A tryptophan in one of the helices of the flagellar biosynthesis repressor FlbT, from unclassified Syntrophaceae, was the landmark of the site addressed by an 83-residue minibinder. Around its ring lay a mixture of aliphatic and charged side chains. All structures and binding effects described here were computed rather than measured.

Target sequence: MALRIELKPRERFILGGAVVRNGDARSEWVLENNVPILRGKNIMSLEEADTPCKRMYFLIQLMYVEGGNLEGHQDTYWALVRDIVGAAPSLLDLIDAVNEQIVGGRYYEALKLTRKLINEEERLIRHADAGSGLSEHP

Starting binder: GEVEEFERAKEEARRLLEGMTEENAEETLKRVARPALEMTALAAKPELEGLVDPGDVDEIWDAFPRNFREFVPVRRALARAQQ

The binder met FlbT through its second and third helices. Each new design made two substitutions in the running best, which at first was the starting binder.

## Design 1: G1D and A41R

The G1D and A41R changes seemed to hurt predicted binding badly. Binder Ala41, in helix 2, had rested against target Pro89, while Gly1, in a loop, had no lasting partner. The variant could not be placed reliably on FlbT, so the cause remained unclear.

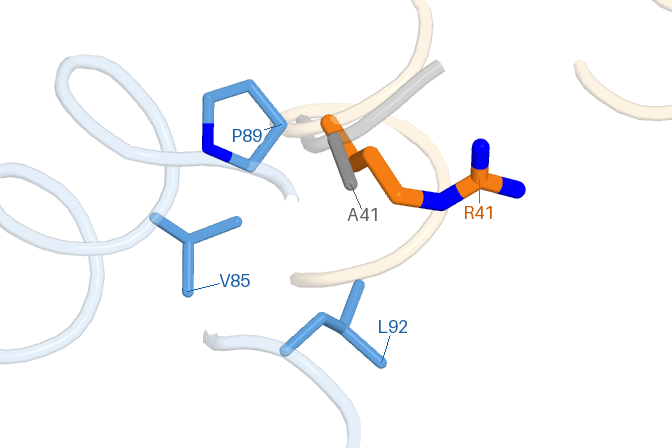
A41R, with the old side chain in gray, the new one in orange, and target Val85, Pro89 and Leu92 in blue. Dashes in these pictures mark polar contacts in a single prediction; the text counts only contacts that most of the models share.

## Design 2: E26Y and W61N

E26Y and W61N, applied to the starting binder, were predicted to yield a looser complex. Binder Trp61, in helix 3, had lain against target Trp78 and Arg82, whereas Glu26, in helix 2, made no consistent contact. No dependable pose emerged, but a small amide plausibly could not replace the broad indole surface.

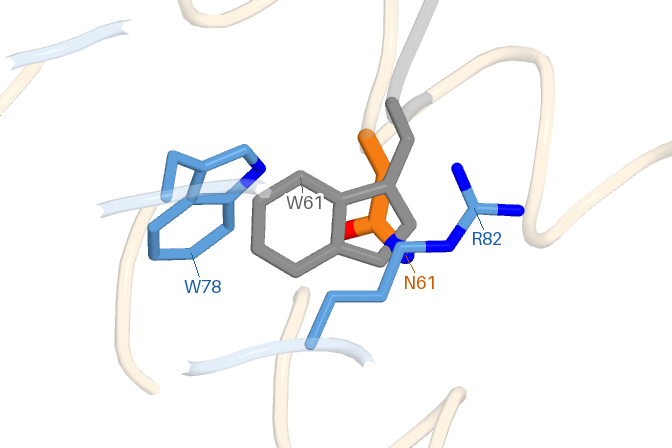
W61N beside target Trp78 and Arg82.

## Design 3: A41G and W61H

The modelled interface for A41G with W61H was far worse than that of the running best. Glycine removed the methyl group that had met target Pro89, and histidine offered target Trp78 and Arg82 a smaller, more polar ring. The pose was uncertain, although a second setback involving binder Trp61 suggested that its large ring mattered.

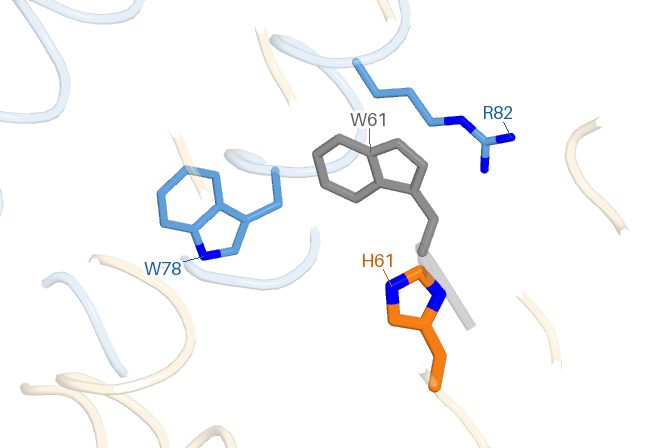
W61H laid onto the earlier pose, with target Trp78 and Arg82.

## Design 4: D58Y and F68D

The computed effect of D58Y and F68D, both in helix 3, was severely detrimental. Binder Asp58 had formed a salt bridge with target Arg82, which neutral tyrosine could not reproduce. Binder Phe68 had only grazed target Gln74, but aspartate may have brought an unwelcome charge near target Glu71. With no reliable pose, either substitution could have been responsible.

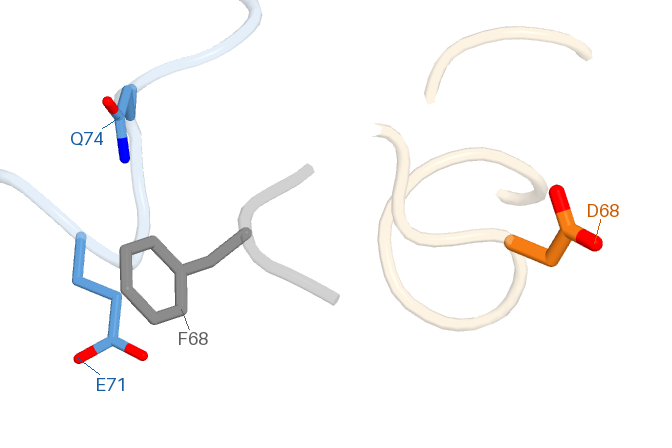
F68D laid onto the earlier pose, with target Glu71 and Gln74.

## Design 5: E27W and N67R

The E27W and N67R substitutions left predicted affinity about the same. Binder position 27, in helix 2, had no lasting contact before or after, and position 67, in helix 3, lost only a glancing touch on target Asp75. The pose shifted, but both positions appeared peripheral, and neither substitution was kept.

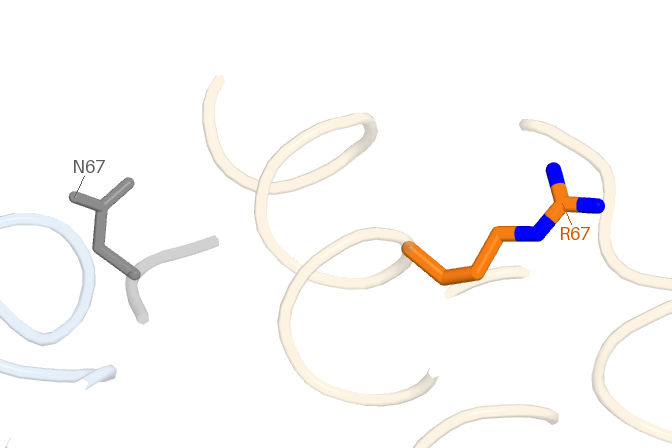
N67R, with the old binder laid onto the new pose and no target residue near enough to draw.

## Design 6: E27D and T40N

The E27D and T40N changes appeared to do great harm to modelled binding. Binder Glu27 had no regular partner, but Thr40, farther along helix 2, had leaned on target Val85. Asparagine lacks threonine's methyl group and perhaps suited that nonpolar neighbour poorly, though no trustworthy pose was available to show it. The starting binder remained the running best.

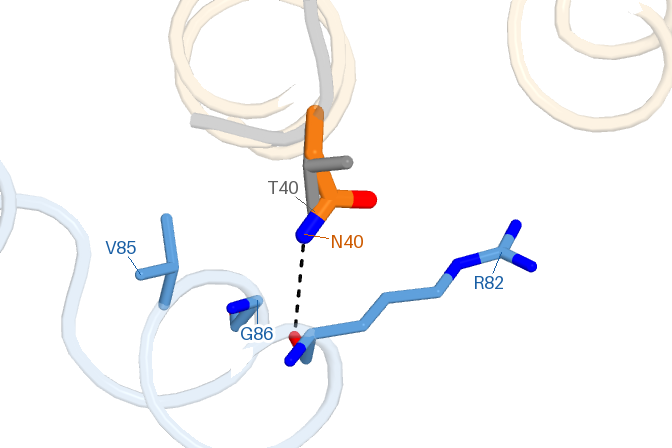
T40N near target Arg82, Val85 and Gly86.

## Design 7: A33L and A41G

A33L and A41G, applied to helix 2, yielded a binder predicted to hold the target more tightly. Binder Ala33 had touched only target Trp78, whereas leucine reached both Trp78 and Asn99. Binder Gly41 merely brushed target Val85 and Pro89. The pose shifted, bringing binder Leu37, Glu38 and Pro65 against target Ile95, Leu92 and Trp78, respectively.

Leucine plausibly filled space beside the tryptophan, although glycine might also have let the helix settle differently. Both substitutions were carried forward.

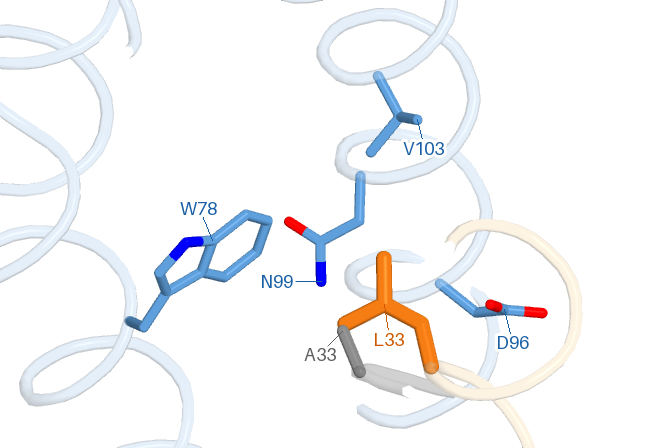
A33L among target Trp78, Asp96, Asn99 and Val103.

## Design 8: G41R and E70A

With G41R and E70A, the computed interface was worse than that of the new running best. Binder Arg41 lay against target Pro89 and Leu92, while position 70, in helix 3, had no lasting contact in either form. Elsewhere, binder Arg76 gained a salt bridge to target Glu71, but binder Pro65 and Arg69 lost their packing against target Trp78 and Gln74, respectively. Those losses may have outweighed the gains, and the pair was discarded.

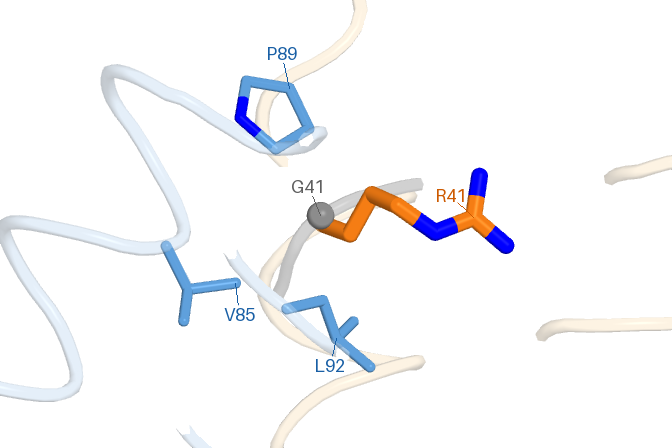
G41R beside target Val85, Pro89 and Leu92.

## Design 9: L37E and R69M

The L37E and R69M substitutions severely compromised predicted affinity. Binder Leu37, in helix 2, had nestled among target Val85, Leu92, Ile95 and Asp96, and binder Arg69, in helix 3, had touched target Gln74 and paired with Asp75. The variant had no convincing pose. Placing a carboxylate in a largely hydrophobic patch beside an aspartate was probably costly, as was giving up a salt bridge.

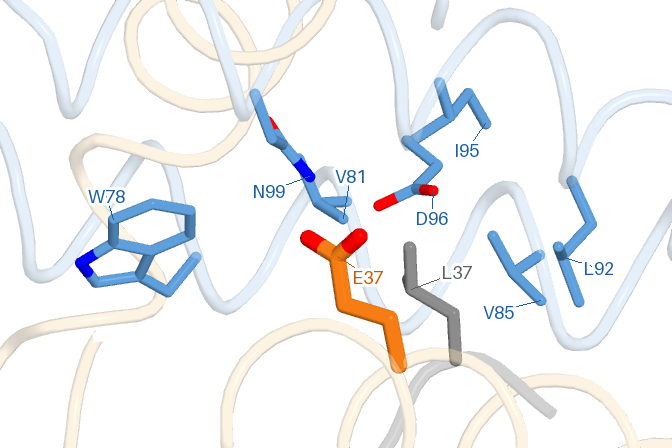
L37E laid onto the earlier pose, with target residues including Val85, Leu92, Ile95 and Asp96.

## Design 10: E26Y and R69L

The E26Y and R69L changes seemed to weaken computed binding greatly. Binder Glu26 had only skimmed target Val103, while replacing binder Arg69 again removed the charge that paired with target Asp75. That loss was a reasonable suspect, but the pose was unreliable, and E26Y had also featured in an earlier setback.

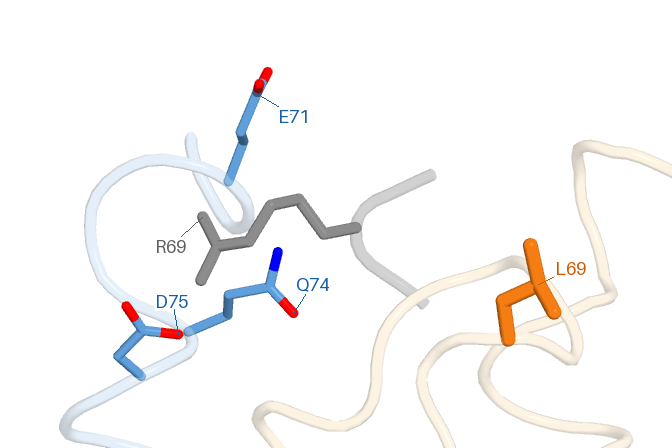
R69L laid onto the earlier pose, with target Glu71, Gln74 and Asp75.

## Design 11: G41R and P65T

G41R and P65T, applied to design 7, yielded a tighter predicted complex. Binder Arg41 again replaced glycine's faint contacts with packing against target Pro89 and Leu92. In helix 3, binder Thr65 kept proline's contact with target Trp78 and added Gln74. Binder Glu26 settled against target Val103 and Gly104, although binder Leu37, Glu38 and Arg69 drew away from target Val85, Leu92 and Gln74, respectively.

Design 8 had the same parent and the same arginine, so the difference lay in the companion substitution. Threonine may have eased helix 3 by restoring the backbone amide hydrogen that proline lacks, or E70A may have been harmful. G41R and P65T both entered the running best.

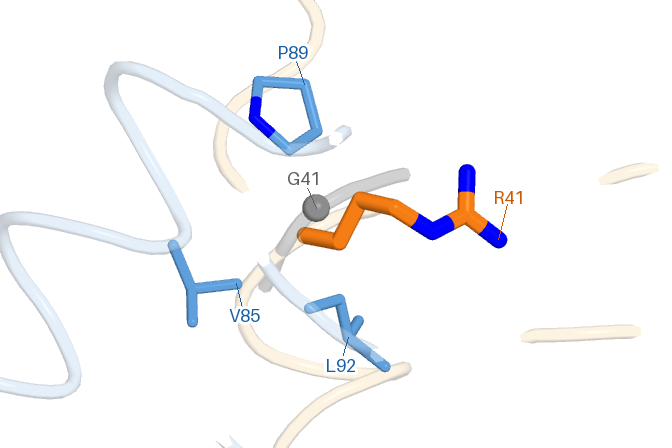
G41R with target Val85, Pro89 and Leu92.

## Design 12: E26N and F68N

The predicted interface for E26N with F68N was much poorer than that of the running best. Binder Asn26 lost the glutamate's hold on target Val103 and Gly104. Binder Phe68 had pressed against target Leu70 and Gln74, but asparagine scarcely reached Gln74 and Trp78. The pose moved, and binder Arg34 and Leu37 lost packing against target Asp96 and Ile95, respectively. Shortening side chains on both helices apparently unsettled the wider interface.

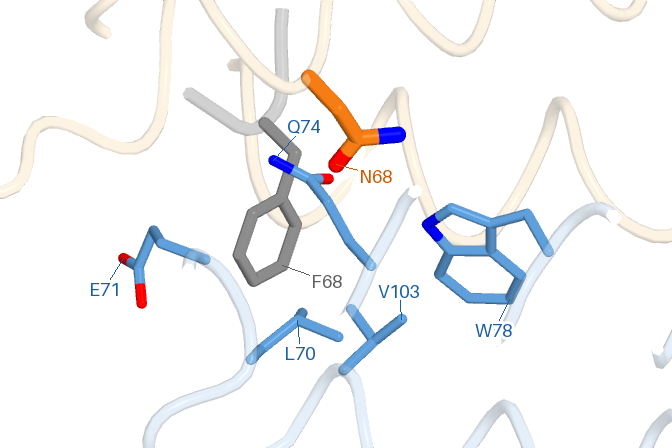
F68N among target Leu70, Glu71, Gln74, Trp78 and Val103.

## Design 13: L33Q and L37V

The effect of L33Q and L37V on modelled binding was strongly detrimental. Binder Leu33 had contacted target Trp78 and Asn99, and binder Leu37, one turn along, had contacted target Leu92, Ile95 and Asp96. Glutamine added polarity, while valine offered less reach and a lower helix propensity. Either might have spoiled the packing, but the variant could not be positioned with confidence.

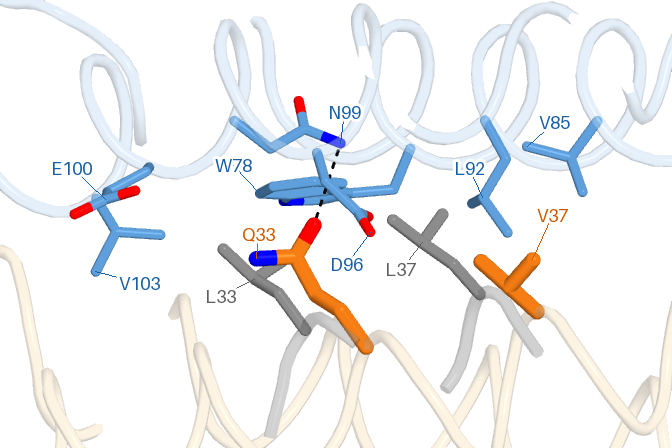
L37V and L33Q, with target residues including Trp78, Leu92, Asp96 and Asn99.

## Design 14: E26M and R76W

The E26M and R76W substitutions reduced expected affinity. Where binder Glu26 had rested on target Val103 and Gly104, methionine only grazed Val103. Binder Arg76, in helix 3, had hydrogen-bonded to the backbone of target Val103, whereas tryptophan made only light contact with target Leu70, Ile102, Val103 and Tyr107. Binder Lys30 also parted from target Glu100. Added hydrophobic surface seemed a poor exchange for close contacts.

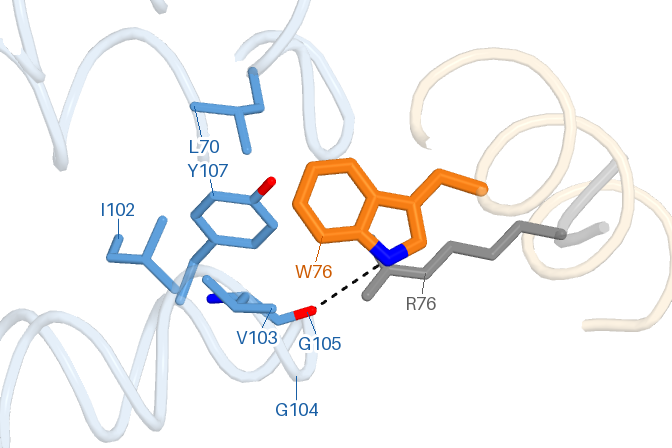
R76W near target residues including Leu70, Ile102, Val103 and Tyr107.

## Design 15: K30R and L33E

The K30R and L33E changes, both in helix 2, seemed to cost a great deal of predicted affinity. Like the lysine, binder Arg30 touched target Val103 and sat near the positive Arg106, but it lost Glu100. Binder Glu33 still reached target Trp78 and Asn99, yet now placed a negative charge near Asp96. Binder Glu26 and Arg34 lost packing as well. Repulsion and partial burial of the new carboxylate were plausible causes, though K30R could not be excluded.

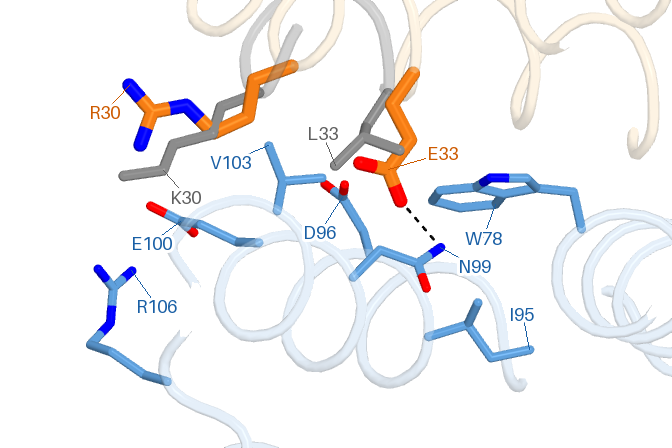
L33E and K30R, with target residues including Trp78, Asp96, Asn99, Val103 and Arg106.

## Design 16: L37F and R69K

L37F and R69K, applied to design 11, yielded a far looser predicted complex. Binder Phe37 kept leucine's partners and added target Val81, Val85 and Asn99, while binder Phe68 gained target Trp78. Binder Lys69 retained the salt bridge to target Asp75 and touched Gln74, but lost the bridge that arginine had by then formed with Glu71. The new ring may have crowded its patch, or lysine may have been unable to span both acids. More contacts did not mean a better fit.

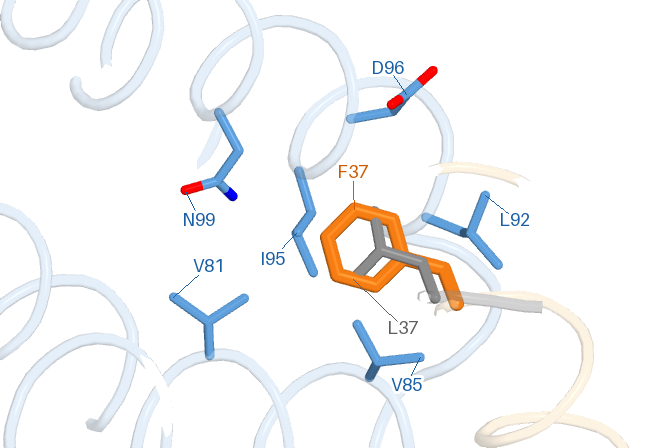
L37F among target Val81, Val85, Leu92, Ile95, Asp96 and Asn99.

## Design 17: P35L and G55A

The modelled interface for P35L with G55A was better than that of the running best. Neither binder position, 35 in helix 2 or 55 in helix 3, consistently touched FlbT before or after, so their own contacts did not explain the result. Elsewhere, binder Glu26 traded target Val103 for a salt bridge to Arg106, binder Glu38 regained target Leu92, and binder Phe68 reached target Trp78. Binder Thr65 and Phe68 both left target Gln74.

Leucine and alanine favor helices more than proline and glycine do, so they perhaps steadied the scaffold. Both were kept.

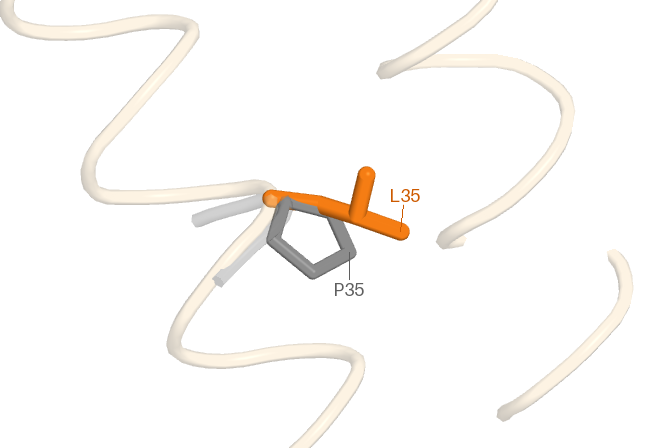
P35L, with no target residue close enough to be drawn.

## The final design

Design 17 was the best overall and was predicted to bind far better than the start, with a confidently modelled interface. It carried A33L, P35L, A41R, G55A and P65T.

Final binder: GEVEEFERAKEEARRLLEGMTEENAEETLKRVLRLALEMTRLAAKPELEGLVDPADVDEIWDAFTRNFREFVPVRRALARAQQ

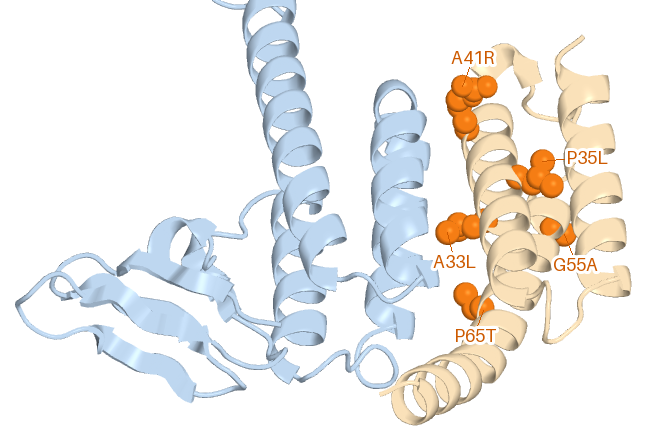
The final complex, with the target in pale blue, the binder in pale orange, and side chains that differ from the start as orange spheres.

The predictions favored a binder that surrounded target Trp78 with leucine at position 33, aromatic rings at 61, 64 and 68, and threonine at 65. Along helix 2, they favored Leu37 against target Leu92 and Ile95, and Thr40 against target Val85. Binder Arg41 covered target Pro89 and Leu92, though designs carrying it fared differently depending on its companions. Helix-forming residues at binder positions 35 and 55 were favored as a pair.

Complementary charges ringed this core, with binder Glu26 facing target Arg106, Arg34 facing Asp93 and Asp96, Asp58 facing Arg82, Arg69 facing Asp75, and Arg76 facing Glu71. Binder Arg75, never varied, added hydrogen bonds to target Tyr107 and the backbone of Ile102 and Val103.

Because substitutions came in pairs, each single-position lesson remained an inference. Within that limit, the predictions argued against polar or acidic residues at binder positions 33, 37 and 68, smaller side chains at 61, valine or phenylalanine at 37, and asparagine at 40. They also favored leaving the salt-bridging residues in place.